# Antibody Fv substitutions against a putative Fis-like DNA-binding protein

Target, a putative Fis-like DNA-binding protein from Gammaproteobacteria: MKHPVTTGQESSAETQTLRDSVELAMNNYFEHLDGQDVNEVYQMVMSEVEAPLLEVVMRYTRDNQTKASQVLGLNRGTLRKKLKQYGLL

Starting Fv, numbered sequentially along each chain: VH: EVQLVESGGGLIQPGGSLRLSCAASGLDILIQQMHWVRQAPGKGLEWVSVLHPLLTTGYADSVKGRFTISRNNSKNTLYLQMNSLRAEDTAIYYCARGGTFGLNSWGQGTLVTVSS VL: DIQMTQSPSSVSASVGDRVTITCRASQGISSYLAWYQQKPGKAPQLLIYAADFLASGVPPRFSGSGSGTDFTLTITSLQPEDFASYYCQQLYDSTSSTFGGGTKVEIK

The predicted pose of the binder on its target:
Amino acid sequence: MKHPVTTGQESSAETQTLRDSVELAMNNYFEHLDGQDVNEVYQMVMSEVEAPLLEVVMRYTRDNQTKASQVLGLNRGTLRKKLKQYGLL
Amino acid sequence: EVQLVESGGGLIQPGGSLRLSCAASGLDILIQQMHWVRQAPGKGLEWVSVLHPLLTTGYADSVKGRFTISRNNSKNTLYLQMNSLRAEDTAIYYCARGGTFGLNSWGQGTLVTVSS
Amino acid sequence: DIQMTQSPSSVSASVGDRVTITCRASQGISSYLAWYQQKPGKAPQLLIYAADFLASGVPPRFSGSGSGTDFTLTITSLQPEDFASYYCQQLYDSTSSTFGGGTKVEIK
Repeated sequence: MKHPVTTGQESSAETQTLRDSVELAMNNYFEHLDGQDVNEVYQMVMSEVEAPLLEVVMRYTRDNQTKASQVLGLNRGTLRKKLKQYGLL
Repeated sequence: EVQLVESGGGLIQPGGSLRLSCAASGLDILIQQMHWVRQAPGKGLEWVSVLHPLLTTGYADSVKGRFTISRNNSKNTLYLQMNSLRAEDTAIYYCARGGTFGLNSWGQGTLVTVSS
Repeated sequence: DIQMTQSPSSVSASVGDRVTITCRASQGISSYLAWYQQKPGKAPQLLIYAADFLASGVPPRFSGSGSGTDFTLTITSLQPEDFASYYCQQLYDSTSSTFGGGTKVEIK
């Protein structure tokens, strides 16, 4: 299945790992700052991983928050907070 | 409650420039995928641009090279810098928040009129 | 760019009718498709996400179906508040999105 990854690099072959994708995106981010302030990088990166994780798991569980919390290993309160944070609730 | 409020629209001559703002509340734009969408009078929706949290951007071909999406995280505000404006850029411009599955929060829009 | 061909461009219908709107993508987009409702003078509102999930607060008379290239929005019993314009949007490409041309649902 081919879904473009667009965090500043072209999606390549299916052999690219999540680890590789994050490394590539971060190298590209730092190379293209061009004098912009660098702050809150942790939040930005974690949200770019966390948002699609939540989207896919919620779809997989047909929006069943109890099942989704079990799949993710999060308690329901934590899951609901994260879903709200990303506009998925 | 999430709110997105666009501003900065107005009447401008062809070739002019304009900057739109989208003030957000009830969400933190730092972690959001943010979009601009426009609608010419009596016409359908046209996607314009996206900004991802790591500052990756996308633009519709019709605006590429003329429009720039950006944000100011401390003001929780999204921007659209529009240069070299043309009559066909006349539209209501909406900002929206969403992700891979849809745009789930929309502003009410701001009107941009490009006319001689 | 992924082109979205939406049909019909308009439909006249009566309260209680079943209405079907289709979108066809120029390439496979899996289930990365949303449907929006827009009433005159208002911003669009998300109706269906991920091809077949109802957005919060959307009545069950609305349903979405499809995957790949062919997608359908169905209203099973049209109500007075459903007279509006409807748009599909592909979200498969995260740096280049497109809307369908729209479908205006009008009272017969």

All structures and binding effects here are model predictions, and experiments might show something different.

## Design 1: heavy His52Ser/Pro53Lys

Heavy His52Ser/Pro53Lys is predicted to be severely damaging relative to the starting Fv, which remains the template. In CDR-H2, Pro53 packs against target Glu48 and His52 grazes it. The variant cannot be placed on the target with confidence. Losing the rigid proline may loosen the loop, although neither substitution is tested alone.

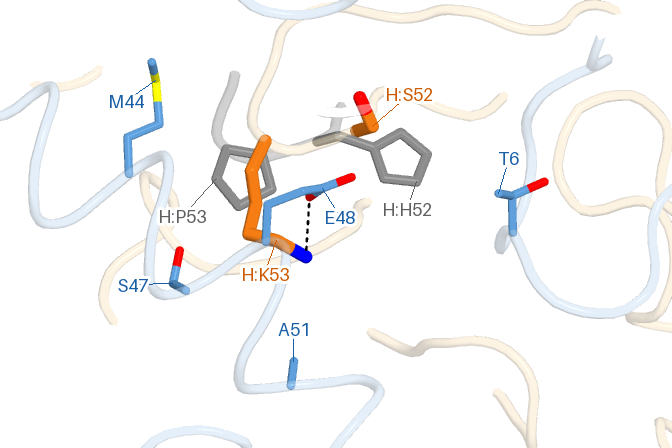
Heavy His52Ser/Pro53Lys near target Met44, Ser47 and Glu48, with old side chains gray, new ones orange and target residues blue. These views use one predicted model apiece and draw its polar contacts as dashes; the text counts only contacts that most of the models share.

## Design 2: heavy Thr56Gln/Thr100Ser

Heavy Thr56Gln/Thr100Ser is predicted to be tolerated, with no clear gain, and is not retained. Thr56 in CDR-H2 hydrogen-bonds to the target Thr7 backbone and packs on Thr7 and Gly8, while Thr100 in CDR-H3 hydrogen-bonds to target Glu55. Both replacements make only glancing contact, suggesting that these polar interactions are dispensable.

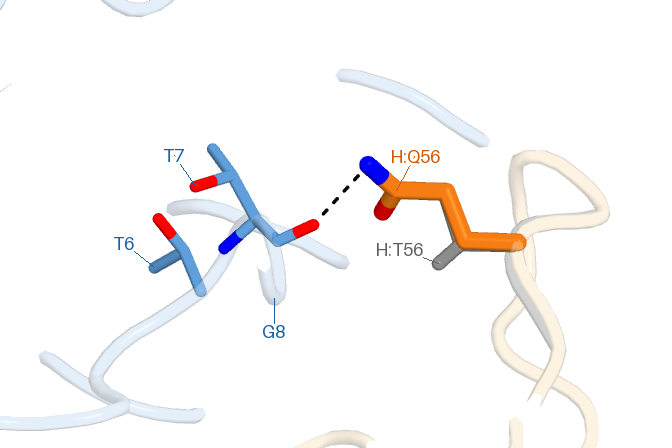
Heavy Thr56Gln beside target Thr6, Thr7 and Gly8.

## Design 3: heavy Leu30Arg/Thr56Asn

With heavy Leu30Arg/Thr56Asn, predicted binding is essentially unchanged, as is the template. Leu30 in CDR-H1 lies against target Glu40, Gln43 and Met44; arginine keeps only Glu40, whose opposite charge may offset the lost packing. Asn56 gives up the hydrogen bond to target Thr7 and just brushes Asn28.

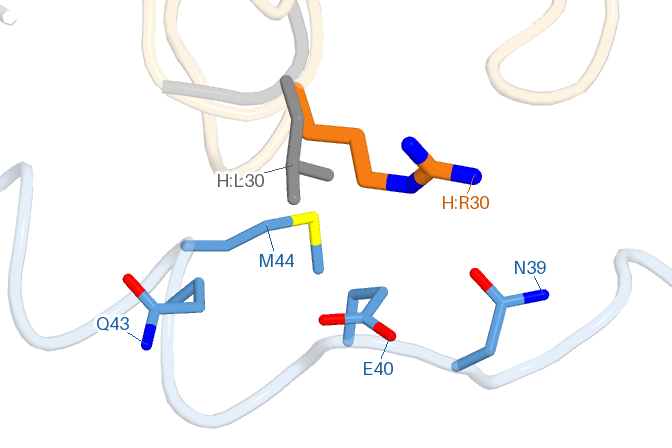
Heavy Leu30Arg with target Glu40, Gln43 and Met44.

## Design 4: heavy Leu54Val/Arg97Gly

Heavy Leu54Val/Arg97Gly is predicted to bind far more weakly and is discarded. Leu54 in CDR-H2 occupies a largely hydrophobic patch formed by target Met26, Tyr29, Met44, Val45 and Glu48. Arg97 in CDR-H3 only skims target Gln85, Tyr86 and Gly87. No reliable binding arrangement emerges for the variant. Valine may be too short for the patch, or glycine may destabilize CDR-H3.

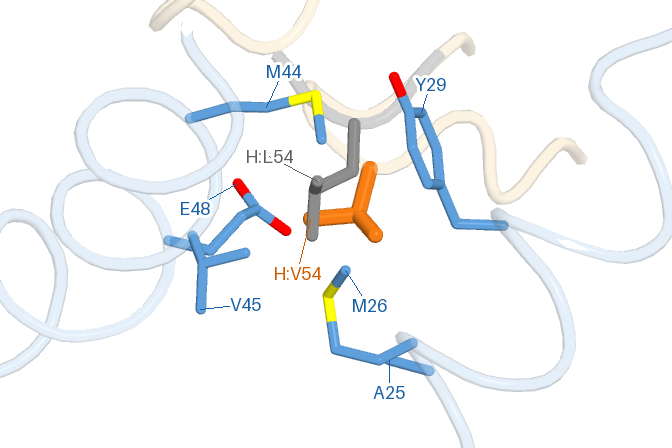
Heavy Leu54Val amid target Met26, Tyr29, Met44, Val45 and Glu48.

## Design 5: heavy Gln32Asn/Phe101Leu

Heavy Gln32Asn/Phe101Leu is predicted to be advantageous and becomes the template. Asn32 in CDR-H1 preserves the hydrogen bond to the target Gln85 backbone, and Leu101 in CDR-H3 packs on target Glu55 and Arg59 as phenylalanine does. Light Ser31 loses its hydrogen bond to Arg59. These contacts do not explain the gain.

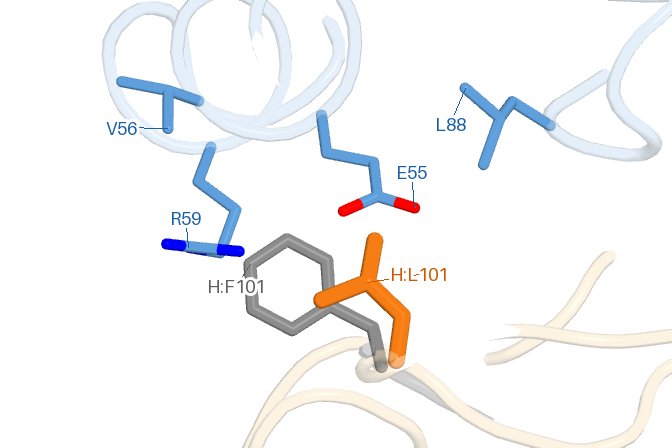
Heavy Phe101Leu against target Glu55, Val56 and Arg59.

## Design 6: heavy Ile31Tyr/Leu55Phe

Weaker binding is predicted for heavy Ile31Tyr/Leu55Phe, which is not adopted. Ile31 in CDR-H1 packs against target Ser47, Gln85 and Tyr86, whereas tyrosine lies on Gln43 and Ser47, and neighboring heavy Leu30 loses Gln43. Phe55 in CDR-H2 keeps leucine's contact with target Tyr29, and light Tyr92 gains one with target Lys2. The tyrosine ring may be too large for the space isoleucine fills.

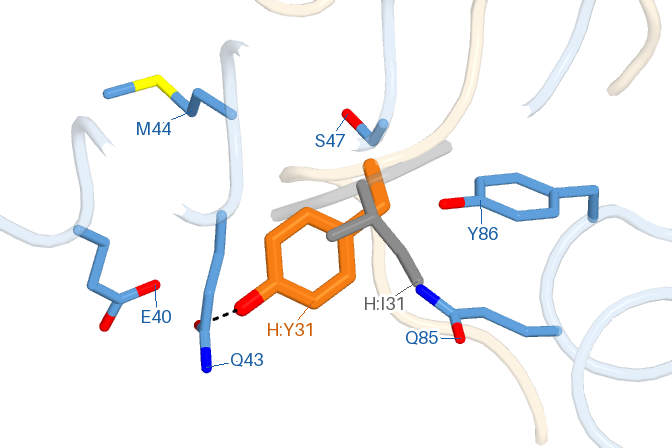
Heavy Ile31Tyr near target Gln43, Ser47, Gln85 and Tyr86.

## Design 7: heavy Leu54Asp and light Leu91Met

Combining heavy Leu54Asp with light Leu91Met is predicted to be damaging, so the template stands. Aspartate trades leucine's broad packing for target Met44 alone and brings a negative charge close to Glu48. Heavy Asn32 also loses its hydrogen bond to target Gln85. Neither residue at light 91, in CDR-L3, contacts the target consistently, making lost packing and repulsion at heavy 54 the likelier cause.

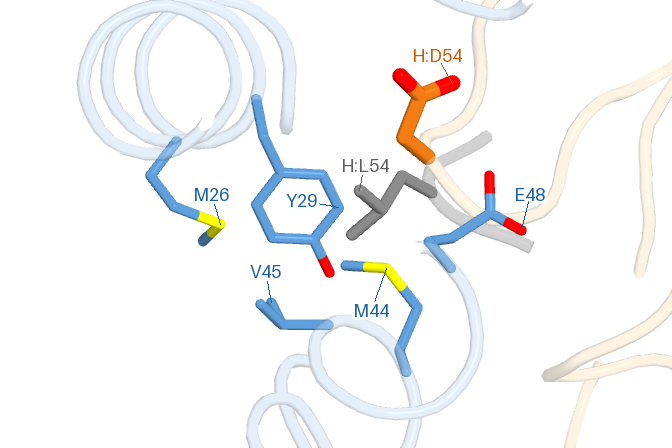
Heavy Leu54Asp with target Met26, Tyr29, Met44, Val45 and Glu48.

## Design 8: heavy Ile31Arg and light Tyr32Phe

Heavy Ile31Arg with light Tyr32Phe is predicted to bind much more weakly and is dropped. Arginine hydrogen-bonds to target Gln43 and Gln85 but loses isoleucine's packing on Tyr86, while heavy Arg97 gains a bond to the Gln85 backbone. In CDR-L1, Phe32 loses tyrosine's faint contact with target Arg59. New polar bonds may not repay the cost of confining a long, charged side chain.

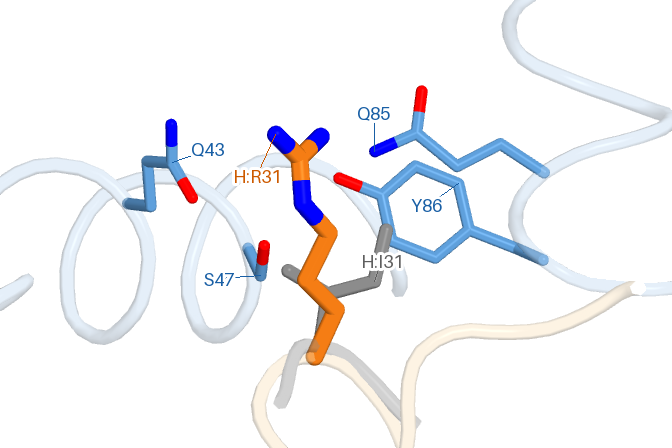
Heavy Ile31Arg beside target Gln43, Ser47, Gln85 and Tyr86.

## Design 9: heavy Ile31Tyr/Leu54Gly

Heavy Ile31Tyr/Leu54Gly is predicted to be highly damaging and is not kept. The model finds no dependable placement for this Fv. Design 6 also carries Ile31Tyr but suffers less, which suggests that removing the Leu54 side chain from target Met26, Tyr29 and Val45 adds substantially to the loss.

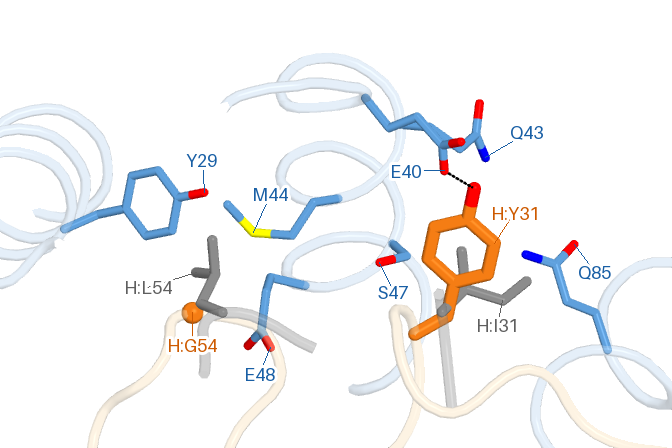
Heavy Ile31Tyr/Leu54Gly with target Tyr29, Met44, Ser47, Glu48 and Gln85.

## Design 10: light Tyr49Ile/Asp52Ser

For light Tyr49Ile/Asp52Ser, the prediction is weaker binding, leaving the template in place. Framework Tyr49 hydrogen-bonds to target Asp63, and Asp52 in CDR-L2 forms a salt bridge with Arg62; neither replacement keeps a stable contact. Light Phe53 also loses its packing on Arg59 and Asp63, although light Tyr32 settles against Arg59. The light chain's hold on this region appears to loosen as a whole.

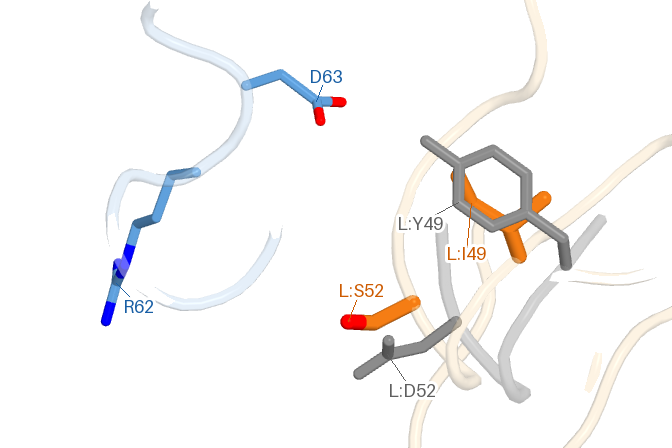
Light Tyr49Ile/Asp52Ser opposite target Arg62 and Asp63.

## Design 11: heavy Leu30Glu/Thr100Ala

Heavy Leu30Glu/Thr100Ala is predicted to be damaging and is set aside. Glu30 still packs on target Glu40 and Met44 but loses Gln43 and puts a like charge beside Glu40. Ala100 cannot make threonine's side-chain hydrogen bond to target Glu55, while light Tyr32 gains packing and a hydrogen bond with target Arg59. Since Arg30 and Ser100 occur in tolerated designs, repulsion at position 30 is a plausible cause.

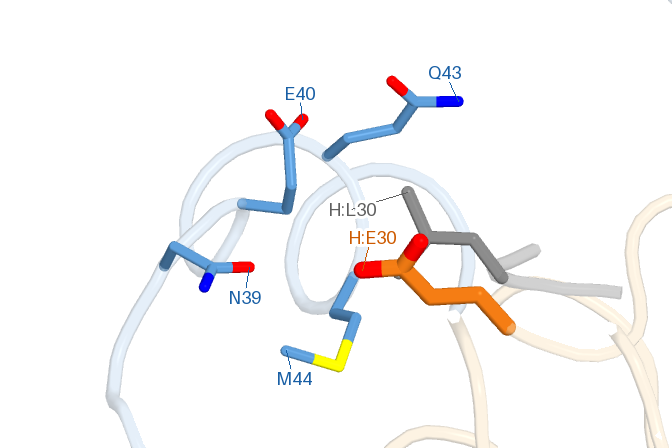
Heavy Leu30Glu near target Glu40, Gln43 and Met44.

## Design 12: heavy Leu55Arg and light Asp52Gly

Heavy Leu55Arg plus light Asp52Gly is predicted to be tolerated but does not displace the template. Arg55 exchanges packing on target Tyr29 for a hydrogen bond to Gln36. Gly52 forfeits the salt bridge to target Arg62, and light Phe53 loses Asp63. Elsewhere, the heavy Leu54 backbone bonds to target Glu48 and light Tyr92 packs on Lys2. The salt bridge thus seems expendable, at least with these possible compensations.

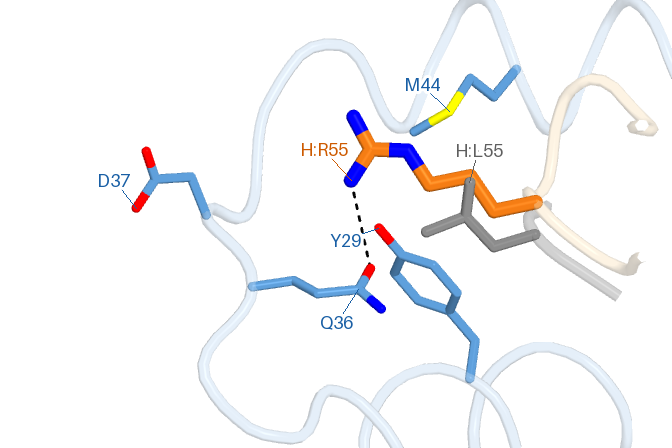
Heavy Leu55Arg beside target Tyr29 and Gln36.

## Design 13: heavy Leu101Phe/Gly102Arg

Heavy Leu101Phe/Gly102Arg is predicted to bind more tightly and is carried forward as the template. The restored Phe101 packs on target Glu55 and Arg59, as leucine does. Arg102 lightly touches target Glu55, Gly87 and Leu88, where glycine has no lasting contact. The heavy Thr100 backbone bonds to Glu55, light Ser31 regains its bond to Arg59, and light Tyr92 packs on target His3. A positive charge near Glu55 may help, but its effect is not isolated.

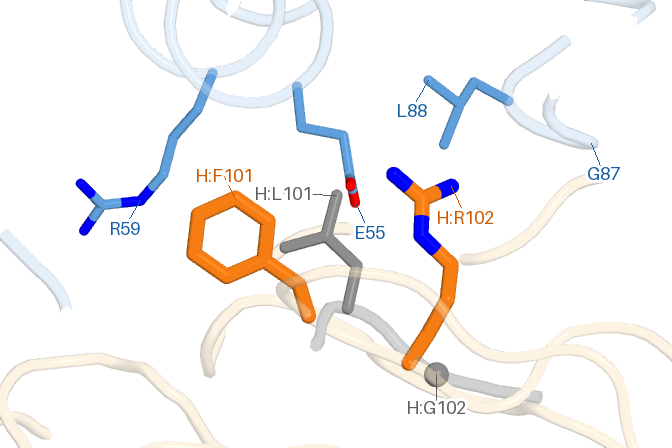
Heavy Leu101Phe/Gly102Arg with target Glu55, Arg59, Gly87 and Leu88.

## Design 14: heavy Leu30Phe/Pro53Lys

Heavy Leu30Phe/Pro53Lys is predicted to bind more weakly, and the template is kept. Lys53 adds a salt bridge to target Glu48 and a hydrogen bond to the Ser47 backbone. However, Phe30 loses target Met44, heavy Ile31 loses Tyr86, and heavy Leu54 loses Val45 and Glu48. As proposed for design 1, proline may shape CDR-H2, with the resulting packing worth more than a new charge pair.

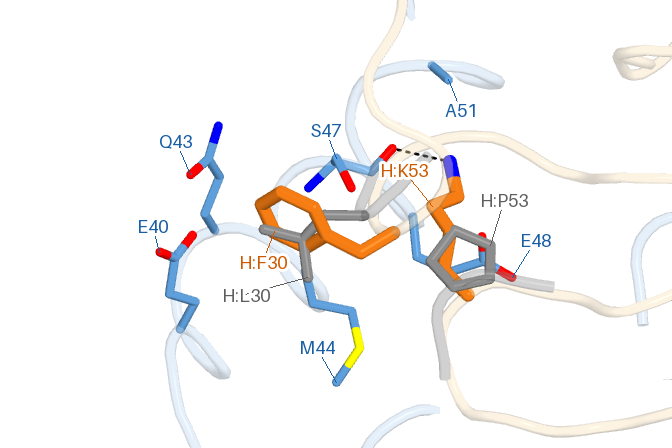
Heavy Leu30Phe/Pro53Lys near target Glu40, Met44, Ser47 and Glu48.

## Design 15: heavy Phe101Tyr and light Asp52Asn

Pairing heavy Phe101Tyr with light Asp52Asn is predicted to be damaging, and neither substitution is retained. Tyr101 preserves the packing on target Glu55 and Arg59, while neutral Asn52 reduces the Arg62 salt bridge to a marginal contact. Because design 12 tolerates losing that bridge, the added tyrosine hydroxyl may share responsibility; the contacts leave this unresolved.

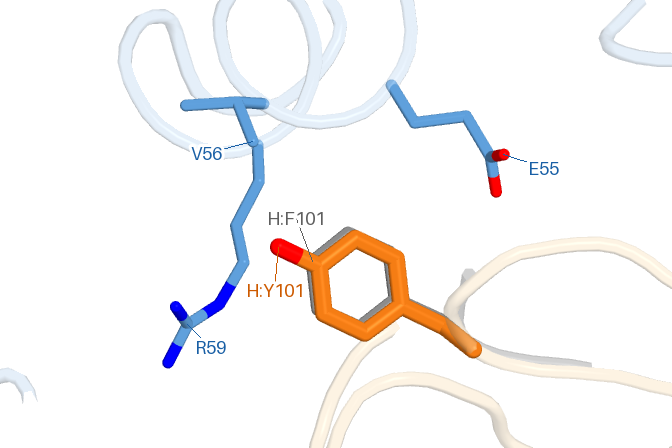
Heavy Phe101Tyr against target Glu55, Val56 and Arg59.

## Design 16: heavy Thr100Ile and light Ser31Ala

Heavy Thr100Ile with light Ser31Ala is predicted to be advantageous and becomes the template. Isoleucine keeps the backbone hydrogen bond to target Glu55 and replaces the side-chain bond with packing on Pro52 and Glu55. Ala31 in CDR-L1 gives up serine's hydrogen bond to target Arg59, and the heavy Leu54 backbone gains one to Glu48. Added nonpolar contact with the target helix plausibly outweighs the lost hydroxyls, though the substitutions are not separated.

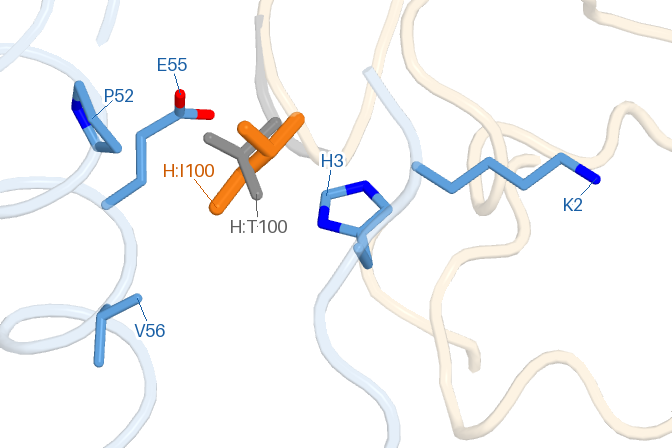
Heavy Thr100Ile beside target Pro52, Glu55 and Val56.

## Final design and the target's preferences

Design 16 is the best overall, with a confidently modelled interface and much tighter predicted binding than the starting Fv. It carries heavy Gln32Asn/Thr100Ile/Gly102Arg and light Ser31Ala, with heavy position 101 back to phenylalanine.

Final sequence: VH: EVQLVESGGGLIQPGGSLRLSCAASGLDILINQMHWVRQAPGKGLEWVSVLHPLLTTGYADSVKGRFTISRNNSKNTLYLQMNSLRAEDTAIYYCARGGIFRLNSWGQGTLVTVSS VL: DIQMTQSPSSVSASVGDRVTITCRASQGISAYLAWYQQKPGKAPQLLIYAADFLASGVPPRFSGSGSGTDFTLTITSLQPEDFASYYCQQLYDSTSSTFGGGTKVEIK

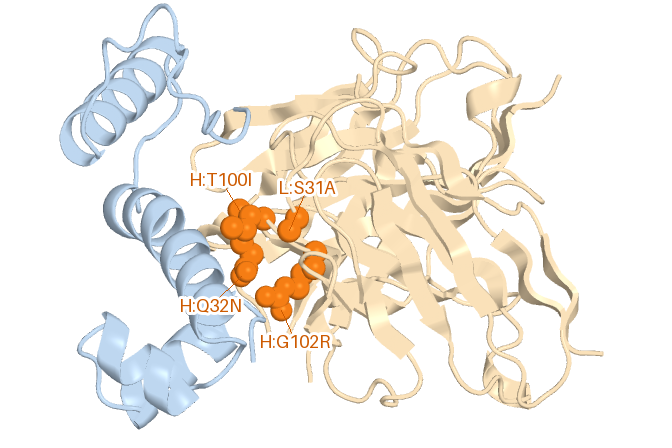
The final complex, with the target pale blue, the Fv pale orange and side chains that differ from the start as orange spheres.

The predictions favor well-fitted nonpolar side chains against the target's helices. Heavy Leu54 fills the patch around target Met26, Tyr29, Met44 and Val45, with heavy Pro53 beside it on Glu48. Heavy Ile31 packs on target Ser47 and Tyr86, and heavy Leu30 on Glu40, Gln43 and Met44. Along target Pro52, Glu55 and Arg59, the favored designs have isoleucine at heavy 100, phenylalanine or leucine at 101 and arginine at 102. Light Tyr49, Asp52 and Phe53 offer a hydroxyl, a negative charge and an aromatic ring to target Asp63, Arg62 and Arg59, although the charge is not always needed. Heavy 55 and 56 can accept polar replacements.

Because every design pairs substitutions, rules for individual positions remain inferences. The predictions argue against shrinking heavy Leu54, replacing heavy Pro53 with lysine, enlarging heavy Ile31, placing acidic residues beside target Glu40 or Glu48, and removing light Tyr49 and Asp52 together. At this site, they generally favor preserving hydrophobic packing over exchanging it for new hydrogen bonds or salt bridges.